# Designing a nanobody against a DUF2288 protein

The target is a DUF2288 domain-containing protein from Gammaproteobacteria.

Target sequence: MDEDNLPLETRLNTETGRITWGELERHFARGVVVRVQPELDLVEVAAAFVRDDEPAVMAWMTARQVWRASAEDARDWHDRDPALWAVVAAPWVLVQEPASAPSA

Starting nanobody, numbered sequentially along the chain: QVKLQQSGGGLVQPGGSLRLSCAASESISNVFATGWYRQAPGNQRELVATIASGGYIYYADSVKGRFTISRDNAKNTVYLQMNNLEPGDTAVYYCNLRVERSRFYYYDYWGQGTQVTVSS

Structure prediction before any mutation:
Amino acid sequence: MDEDNLPLETRLNTETGRITWGELERHFARGVVVRVQPELDLVEVAAAFVRDDEPAVMAWMTARQVWRASAEDARDWHDRDPALWAVVAAPWVLVQEPASAPSA
Amino acid sequence: QVKLQQSGGGLVQPGGSLRLSCAASESISNVFATGWYRQAPGNQRELVATIASGGYIYYADSVKGRFTISRDNAKNTVYLQMNNLEPGDTAVYYCNLRVERSRFYYYDYWGQGTQVTVSS
Repeated sequence: MDEDNLPLETRLNTETGRITWGELERHFARGVVVRVQPELDLVEVAAAFVRDDEPAVMAWMTARQVWRASAEDARDWHDRDPALWAVVAAPWVLVQEPASAPSA
Repeated sequence: QVKLQQSGGGLVQPGGSLRLSCAASESISNVFATGWYRQAPGNQRELVATIASGGYIYYADSVKGRFTISRDNAKNTVYLQMNNLEPGDTAVYYCNLRVERSRFYYYDYWGQGTQVTVSS
């Protein structure tokens, strides 16, 4: 059907949504949360995970733009409860905290 | 080659307490997390509590305030203190050690399982 034939990036974009820490916490506990820096396109990163594009993922990790969420990330999100965007690239949940606007 | 040996468990009345233990046969580097899952008949295995590397502790809502997870790194052992037990806590409890083998690739070690039965 048409939905099953959508380009990968289009499907990932429509599947991207808001998540709270309360909803994310159990996924963190399983070790499947990946943090993505705000300057990257979350859908582009998710597509690389789906395609198993190891060179792209490794480049972002070397640049410290993508990493598995740490206990420090979890404590920070727990304490601040910030707005987070998420998309699934099974088994991973990729999460991005948007950059704060300067006026807020 | 790492083996997880569980102990504890058994039959208790509602309101009772049990302490589960899970000892790893050796120390392992690159641990992401250690913790406890449980599975009742006819249900999927569910996460109960974990300690992440770095110390973040998670509890499922159904056990918060009643269960306490702790770890003794010198003994390679994780514990689950279960207080004020309810019939809904009846399940086989499994300890888990999740190790990162390479970037974004985990290997899970599982204990053999320990029956906990809460019945009047």

All structures and effects here come from computation, and none has been measured in an experiment.

## 1. What do Ala52→Arg and Tyr56→Phe do together?

Predicted affinity falls sharply. In the starting nanobody's CDR2 loop, Ala52 rests against target Phe28, while Tyr56 hydrogen-bonds to target Trp21 and Glu25. Arginine adds bulk and phenylalanine lacks tyrosine's hydroxyl, but the mutant has no reliable pose, and either edit could be responsible.

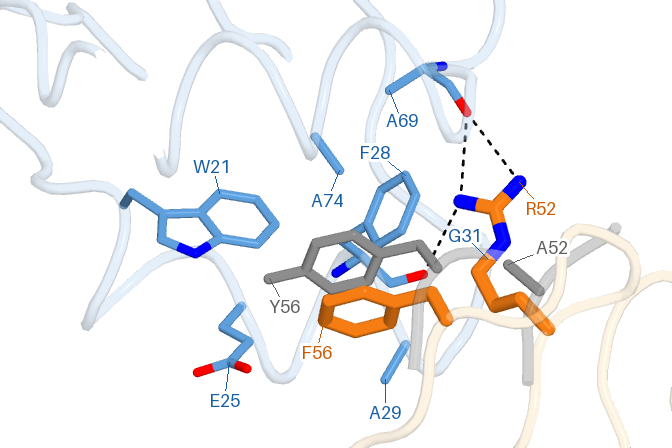
Tyr56→Phe and Ala52→Arg near target Trp21, Glu25 and Phe28, with old side chains gray, new ones orange and target residues blue. Here and below, any dashes link polar atoms that lie close in one sampled model; the discussion ignores those that don't recur across predictions.

## 2. How about Ala52→Pro with Ser53→Thr?

Computed binding drops steeply, and the model cannot place the nanobody with confidence. Proline restricts the backbone beside target Phe28, and threonine adds a branch where Ser53 only grazes target Ala71. Either might distort CDR2.

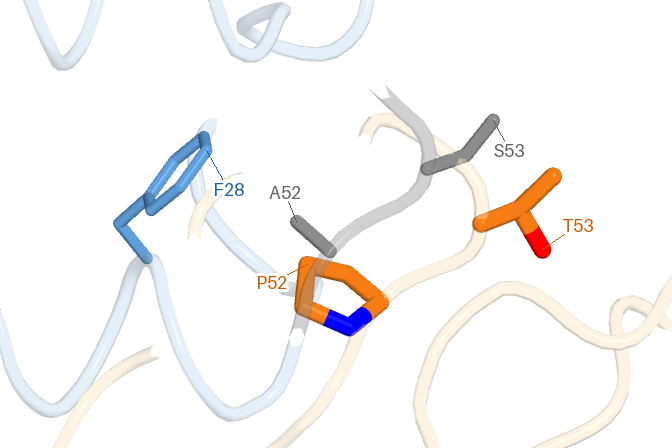
Ala52→Pro and Ser53→Thr, shown with target Phe28.

## 3. What follows from Gly55→Val and Tyr106→Arg?

This mutant is expected to be a much weaker binder, with no dependable pose. Gly55 skims target Ala71 and Arg75, while Tyr106, in CDR3, lies against target Gly31, Arg68 and Trp92. Valine may strain CDR2, or the new arginine may repel Arg68.

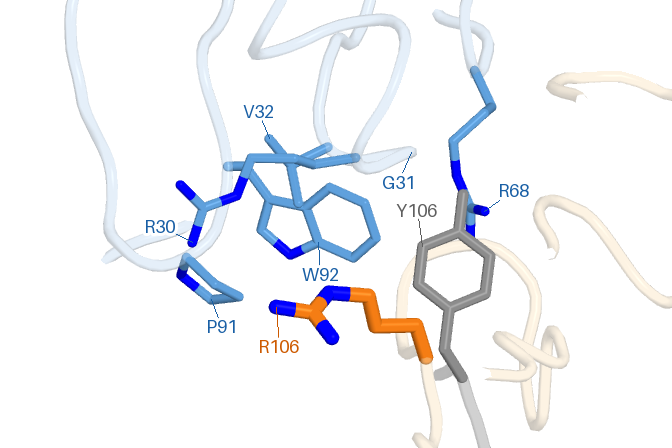
Tyr106→Arg among target Gly31, Arg68 and Trp92.

## 4. What does Arg103→Ala change?

Predicted affinity holds about steady. Arg103 in CDR3 leans on target Met61, and alanine keeps that contact, suggesting that the long, charged side chain adds little. The edit is not kept.

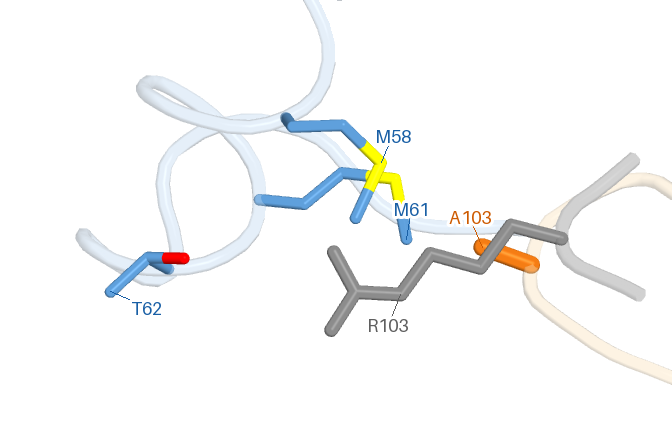
Arg103→Ala beside target Met58, Met61 and Thr62.

## 5. How does Tyr58→Arg fare?

Computed binding goes down a long way. The nanobody's Tyr58 lies across Glu25, Arg26 and Ala29 on a target helix. Arginine could in principle pair with Glu25, but no convincing pose emerges, perhaps because a flexible chain covers this surface less well than a broad ring.

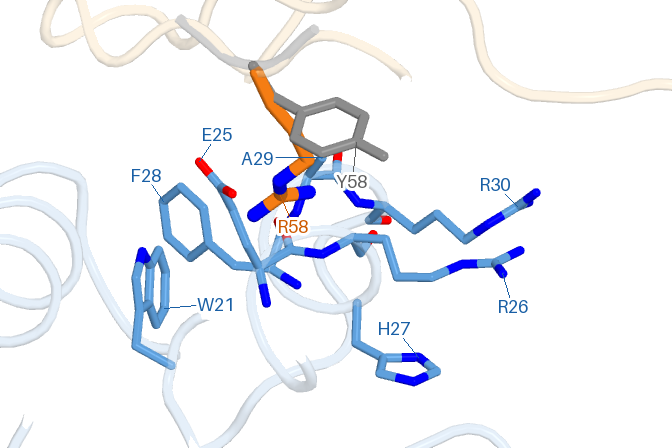
Tyr58→Arg laid onto the earlier design's pose, near target Glu25, Arg26 and Ala29.

## 6. What about Gly55→Asn with Tyr56→Arg?

A far weaker binder is expected, and its placement is uncertain. Tyr56 normally nestles between two target helices, with Trp21, Glu25 and Phe28 on one and Ala71, Ala74 and Arg75 on the other. Losing that ring could be costly, though so could replacing the flexible glycine next door.

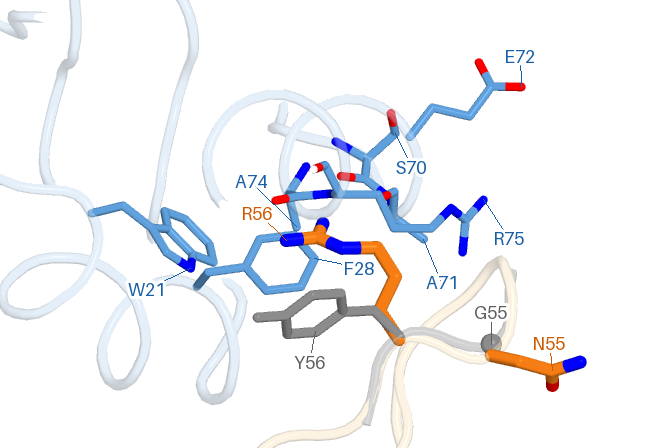
Tyr56→Arg and Gly55→Asn laid onto the earlier design's pose, near target Trp21, Phe28, Ala71 and Arg75.

## 7. What happens with Tyr106→Asp?

Predicted affinity rises. Tyrosine hydrogen-bonded to target Arg68 and the Gly31 backbone, and pressed against both residues and Trp92. Aspartate trades all this for a salt bridge with Arg68, which already pairs with the nanobody's Glu100. The nanobody's Phe32 also loses touch with target Phe28.

Matching Arg68's positive charge apparently outweighs the lost packing. This mutant becomes the best design so far, and Asp106 carries forward.

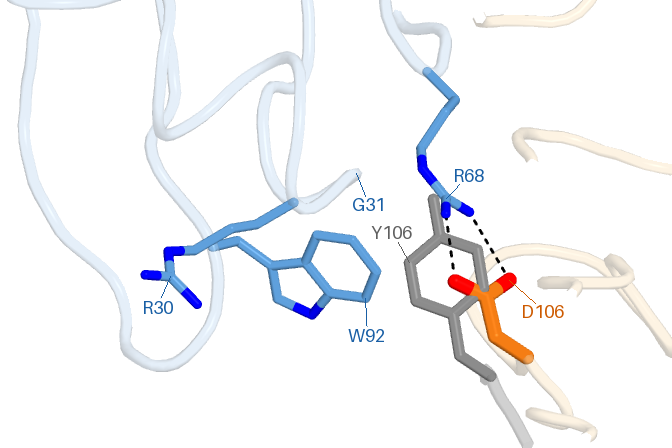
Tyr106→Asp near target Gly31, Arg68 and Trp92.

## 8. What does Ala52→Arg do alone?

Computed binding falls heavily against the best design so far. Arginine keeps alanine's contact with target Phe28, reaches Ala29 and hydrogen-bonds to the backbones of Phe28 and Ala69. Meanwhile, the nanobody's Gly54 loses its backbone hydrogen bond to target Arg75, and Tyr56 loses its bond to Trp21 and its contact with Ala71. The larger side chain seems to gain its contacts by unseating the rest of CDR2.

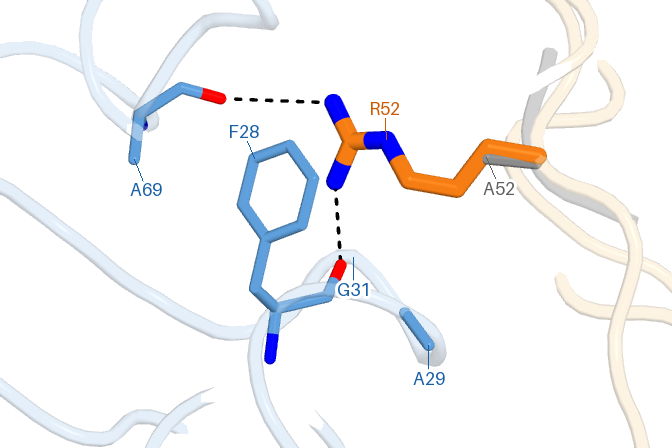
Ala52→Arg near target Phe28, Ala29 and Ala69, with the old binder laid onto the new pose.

## 9. Where does Tyr58→Leu lead?

It leads to a large fall in predicted affinity and no trustworthy pose. Leucine is hydrophobic but shorter than tyrosine and not flat, so it probably cannot cover target Glu25, Arg26 and Ala29 in the same way.

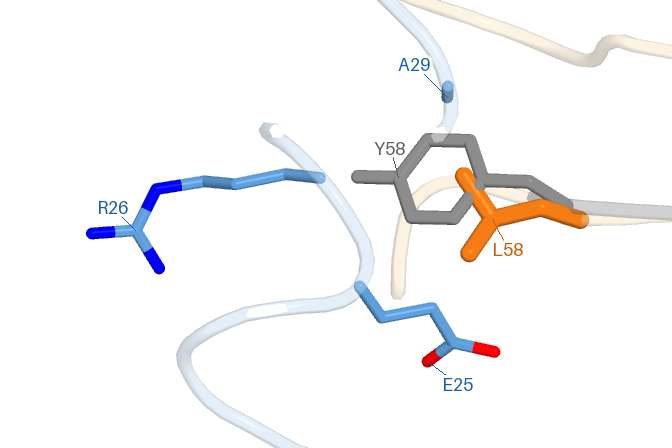
Tyr58→Leu beside target Glu25, Arg26 and Ala29.

## 10. What is the effect of Tyr56→Ala?

The mutant is expected to bind far more weakly, and it finds no reliable position on the target. Alanine removes both the ring that sat between the helices and the hydrogen bonding to target Trp21 and Glu25. With nothing else changed, this points to Tyr56 as an anchor.

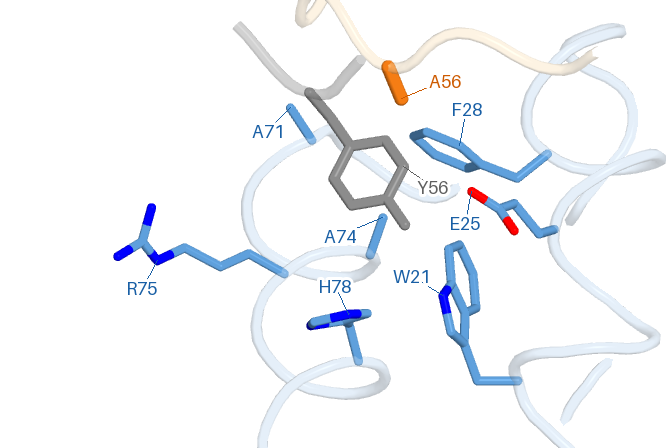
Tyr56→Ala among target Trp21, Glu25, Phe28, Ala71 and Arg75.

## 11. How does Ser53→Arg compare?

Computed binding is essentially unchanged. Like serine, arginine only brushes target Ala71, so its extra length presumably extends into solvent. Ser53 stays.

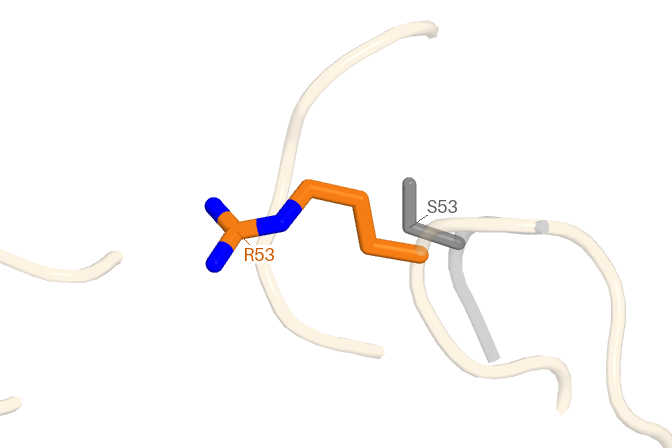
Ser53→Arg, with no target residue close enough to be drawn.

## 12. What comes of Tyr56→Asn?

Predicted affinity plunges, and the pose is uncertain. Asparagine can form hydrogen bonds, but it is probably too short to reach target Trp21 and Glu25, and it offers no ring to Phe28.

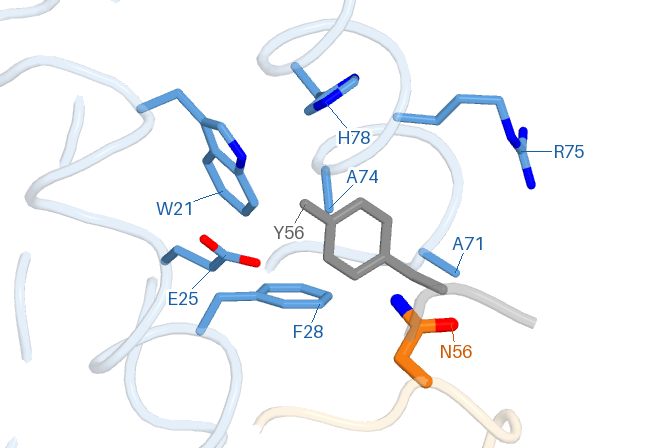
Tyr56→Asn among target Trp21, Glu25, Phe28 and Arg75.

## 13. And Gly55→Tyr?

Computed binding goes down sharply. Tyrosine settles against target Ala71 and Arg75, which glycine hardly reached. The nanobody's Thr50 and Ser53 also gain hydrogen bonds to the target backbone, at Ala29 and Ala71 respectively. Yet Gly54's bond to target Arg75 and Tyr56's to Trp21 both disappear, as with Ala52→Arg. The loop's original fit seems to matter more than added contacts.

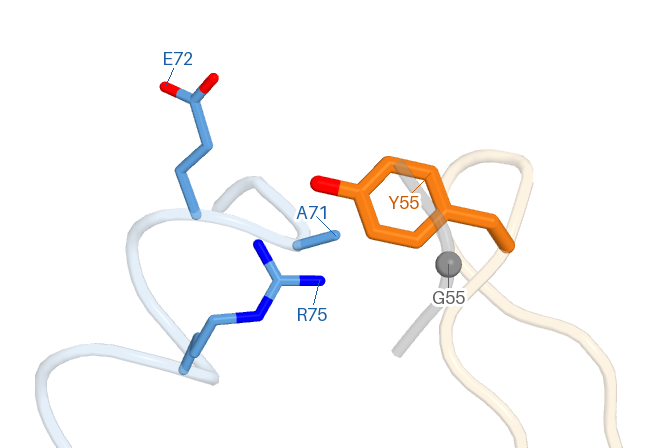
Gly55→Tyr beside target Ala71, Glu72 and Arg75.

## 14. What do Phe32→Ile and Ala33→Ser bring?

This mutant is expected to be a stronger binder. In CDR1, isoleucine keeps phenylalanine's contact with target Arg68 but gives up Gly31. Serine lightly touches target Ala29, where alanine had no lasting contact. These small changes do not explain the gain, and neither edit can be credited alone. Both join Asp106 in the best design so far.

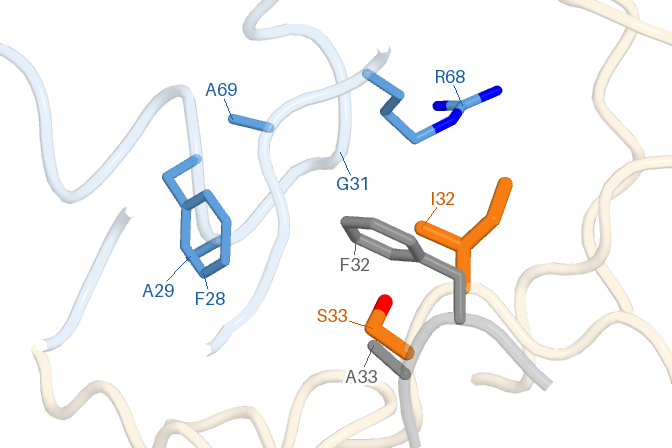
Phe32→Ile and Ala33→Ser near target Ala29, Gly31 and Arg68.

## 15. How do Gly55→Phe and Tyr58→His combine?

Predicted affinity falls far below that of the best design so far. Phenylalanine rests on target Ala71, while histidine hydrogen-bonds to Glu25 and keeps Ala29 but loses tyrosine's contact with Arg26. Despite some new packing elsewhere, Gly54's bond to target Arg75 and Tyr56's to Trp21 break again. The resemblance to Gly55→Tyr suggests that position 55 contributes, though histidine may too.

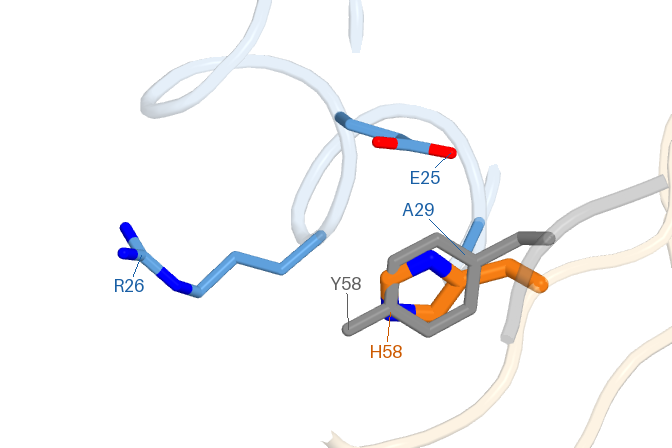
Tyr58→His beside target Glu25, Arg26 and Ala29.

## 16. What results from Ile32→Pro and Gly54→Leu?

Computed binding declines steeply. Proline still contacts target Arg68, and leucine touches Ala71, but Gly54's backbone bond to Arg75 is gone. The nanobody's Ser33 and Thr50 gain bonds to the backbone of target Ala29, while Tyr56 loses its bond to Trp21 and Arg98 its bond to the Arg30 backbone. The interface appears to have shifted, and either edit could be the cause.

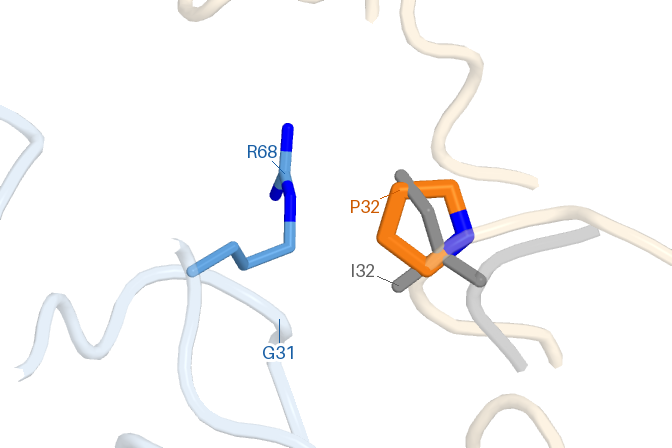
Ile32→Pro near target Gly31 and Arg68.

## 17. What does Tyr56→Arg do by itself?

A much weaker binder is expected, with no credible pose. Arginine has the length to reach target Glu25, but it lacks the aromatic ring and would bring positive charge near target Arg75. As with alanine and asparagine, losing tyrosine's fit between the helices is the likely cost.

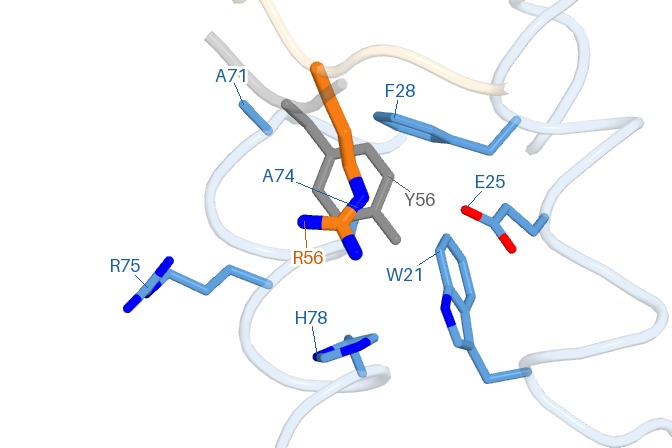
Tyr56→Arg among target Trp21, Glu25, Phe28 and Arg75.

## What this target wants from a binder

The best design overall is mutant 14, carrying Phe32→Ile, Ala33→Ser and Tyr106→Asp. Its modelled interface is confident, and its predicted affinity is far above that of the starting nanobody.

Final sequence: QVKLQQSGGGLVQPGGSLRLSCAASESISNVISTGWYRQAPGNQRELVATIASGGYIYYADSVKGRFTISRDNAKNTVYLQMNNLEPGDTAVYYCNLRVERSRFYDYDYWGQGTQVTVSS

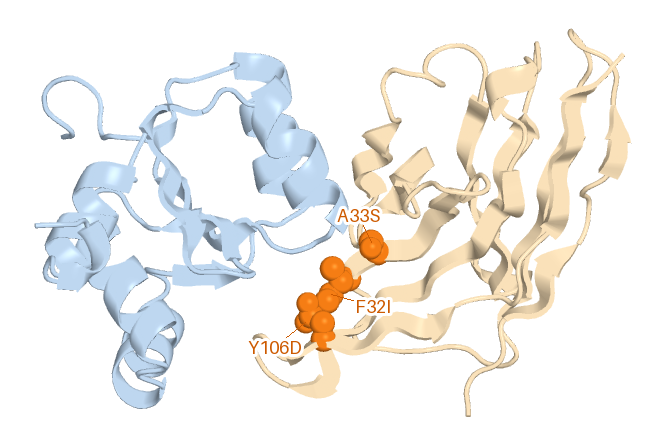
The final complex, with the target pale blue, the binder pale orange and side chains that differ from the start as orange spheres.

The predictions favor leaving CDR2 intact: Tyr56 between the target's helices, Tyr58 across Glu25, Arg26 and Ala29, a small Ala52 against Phe28, and glycines at 54 and 55.

Around target Arg68 they favor negative charge, from Asp106 alongside Glu100, with the Ile32 and Ser33 pair in CDR1. The nanobody's Phe104 sits among target Val34, Phe49, Val57, Met61, Arg68 and Trp92, which suggests a need for a large hydrophobic side chain. Its Arg98 bonds to the backbone of target Arg30, though it also lies near the like charge of Arg68. Positions 98, 100 and 104 were never edited, so their importance is inferred from contacts alone.

Binder positions 53 and 103 each tolerate the single edit tried there. The predictions argue against replacing either CDR2 tyrosine or adding bulk at 52 or 55. Above all, they disfavor new contacts that come at the cost of Tyr56's hydrogen bond to target Trp21 and Gly54's to target Arg75.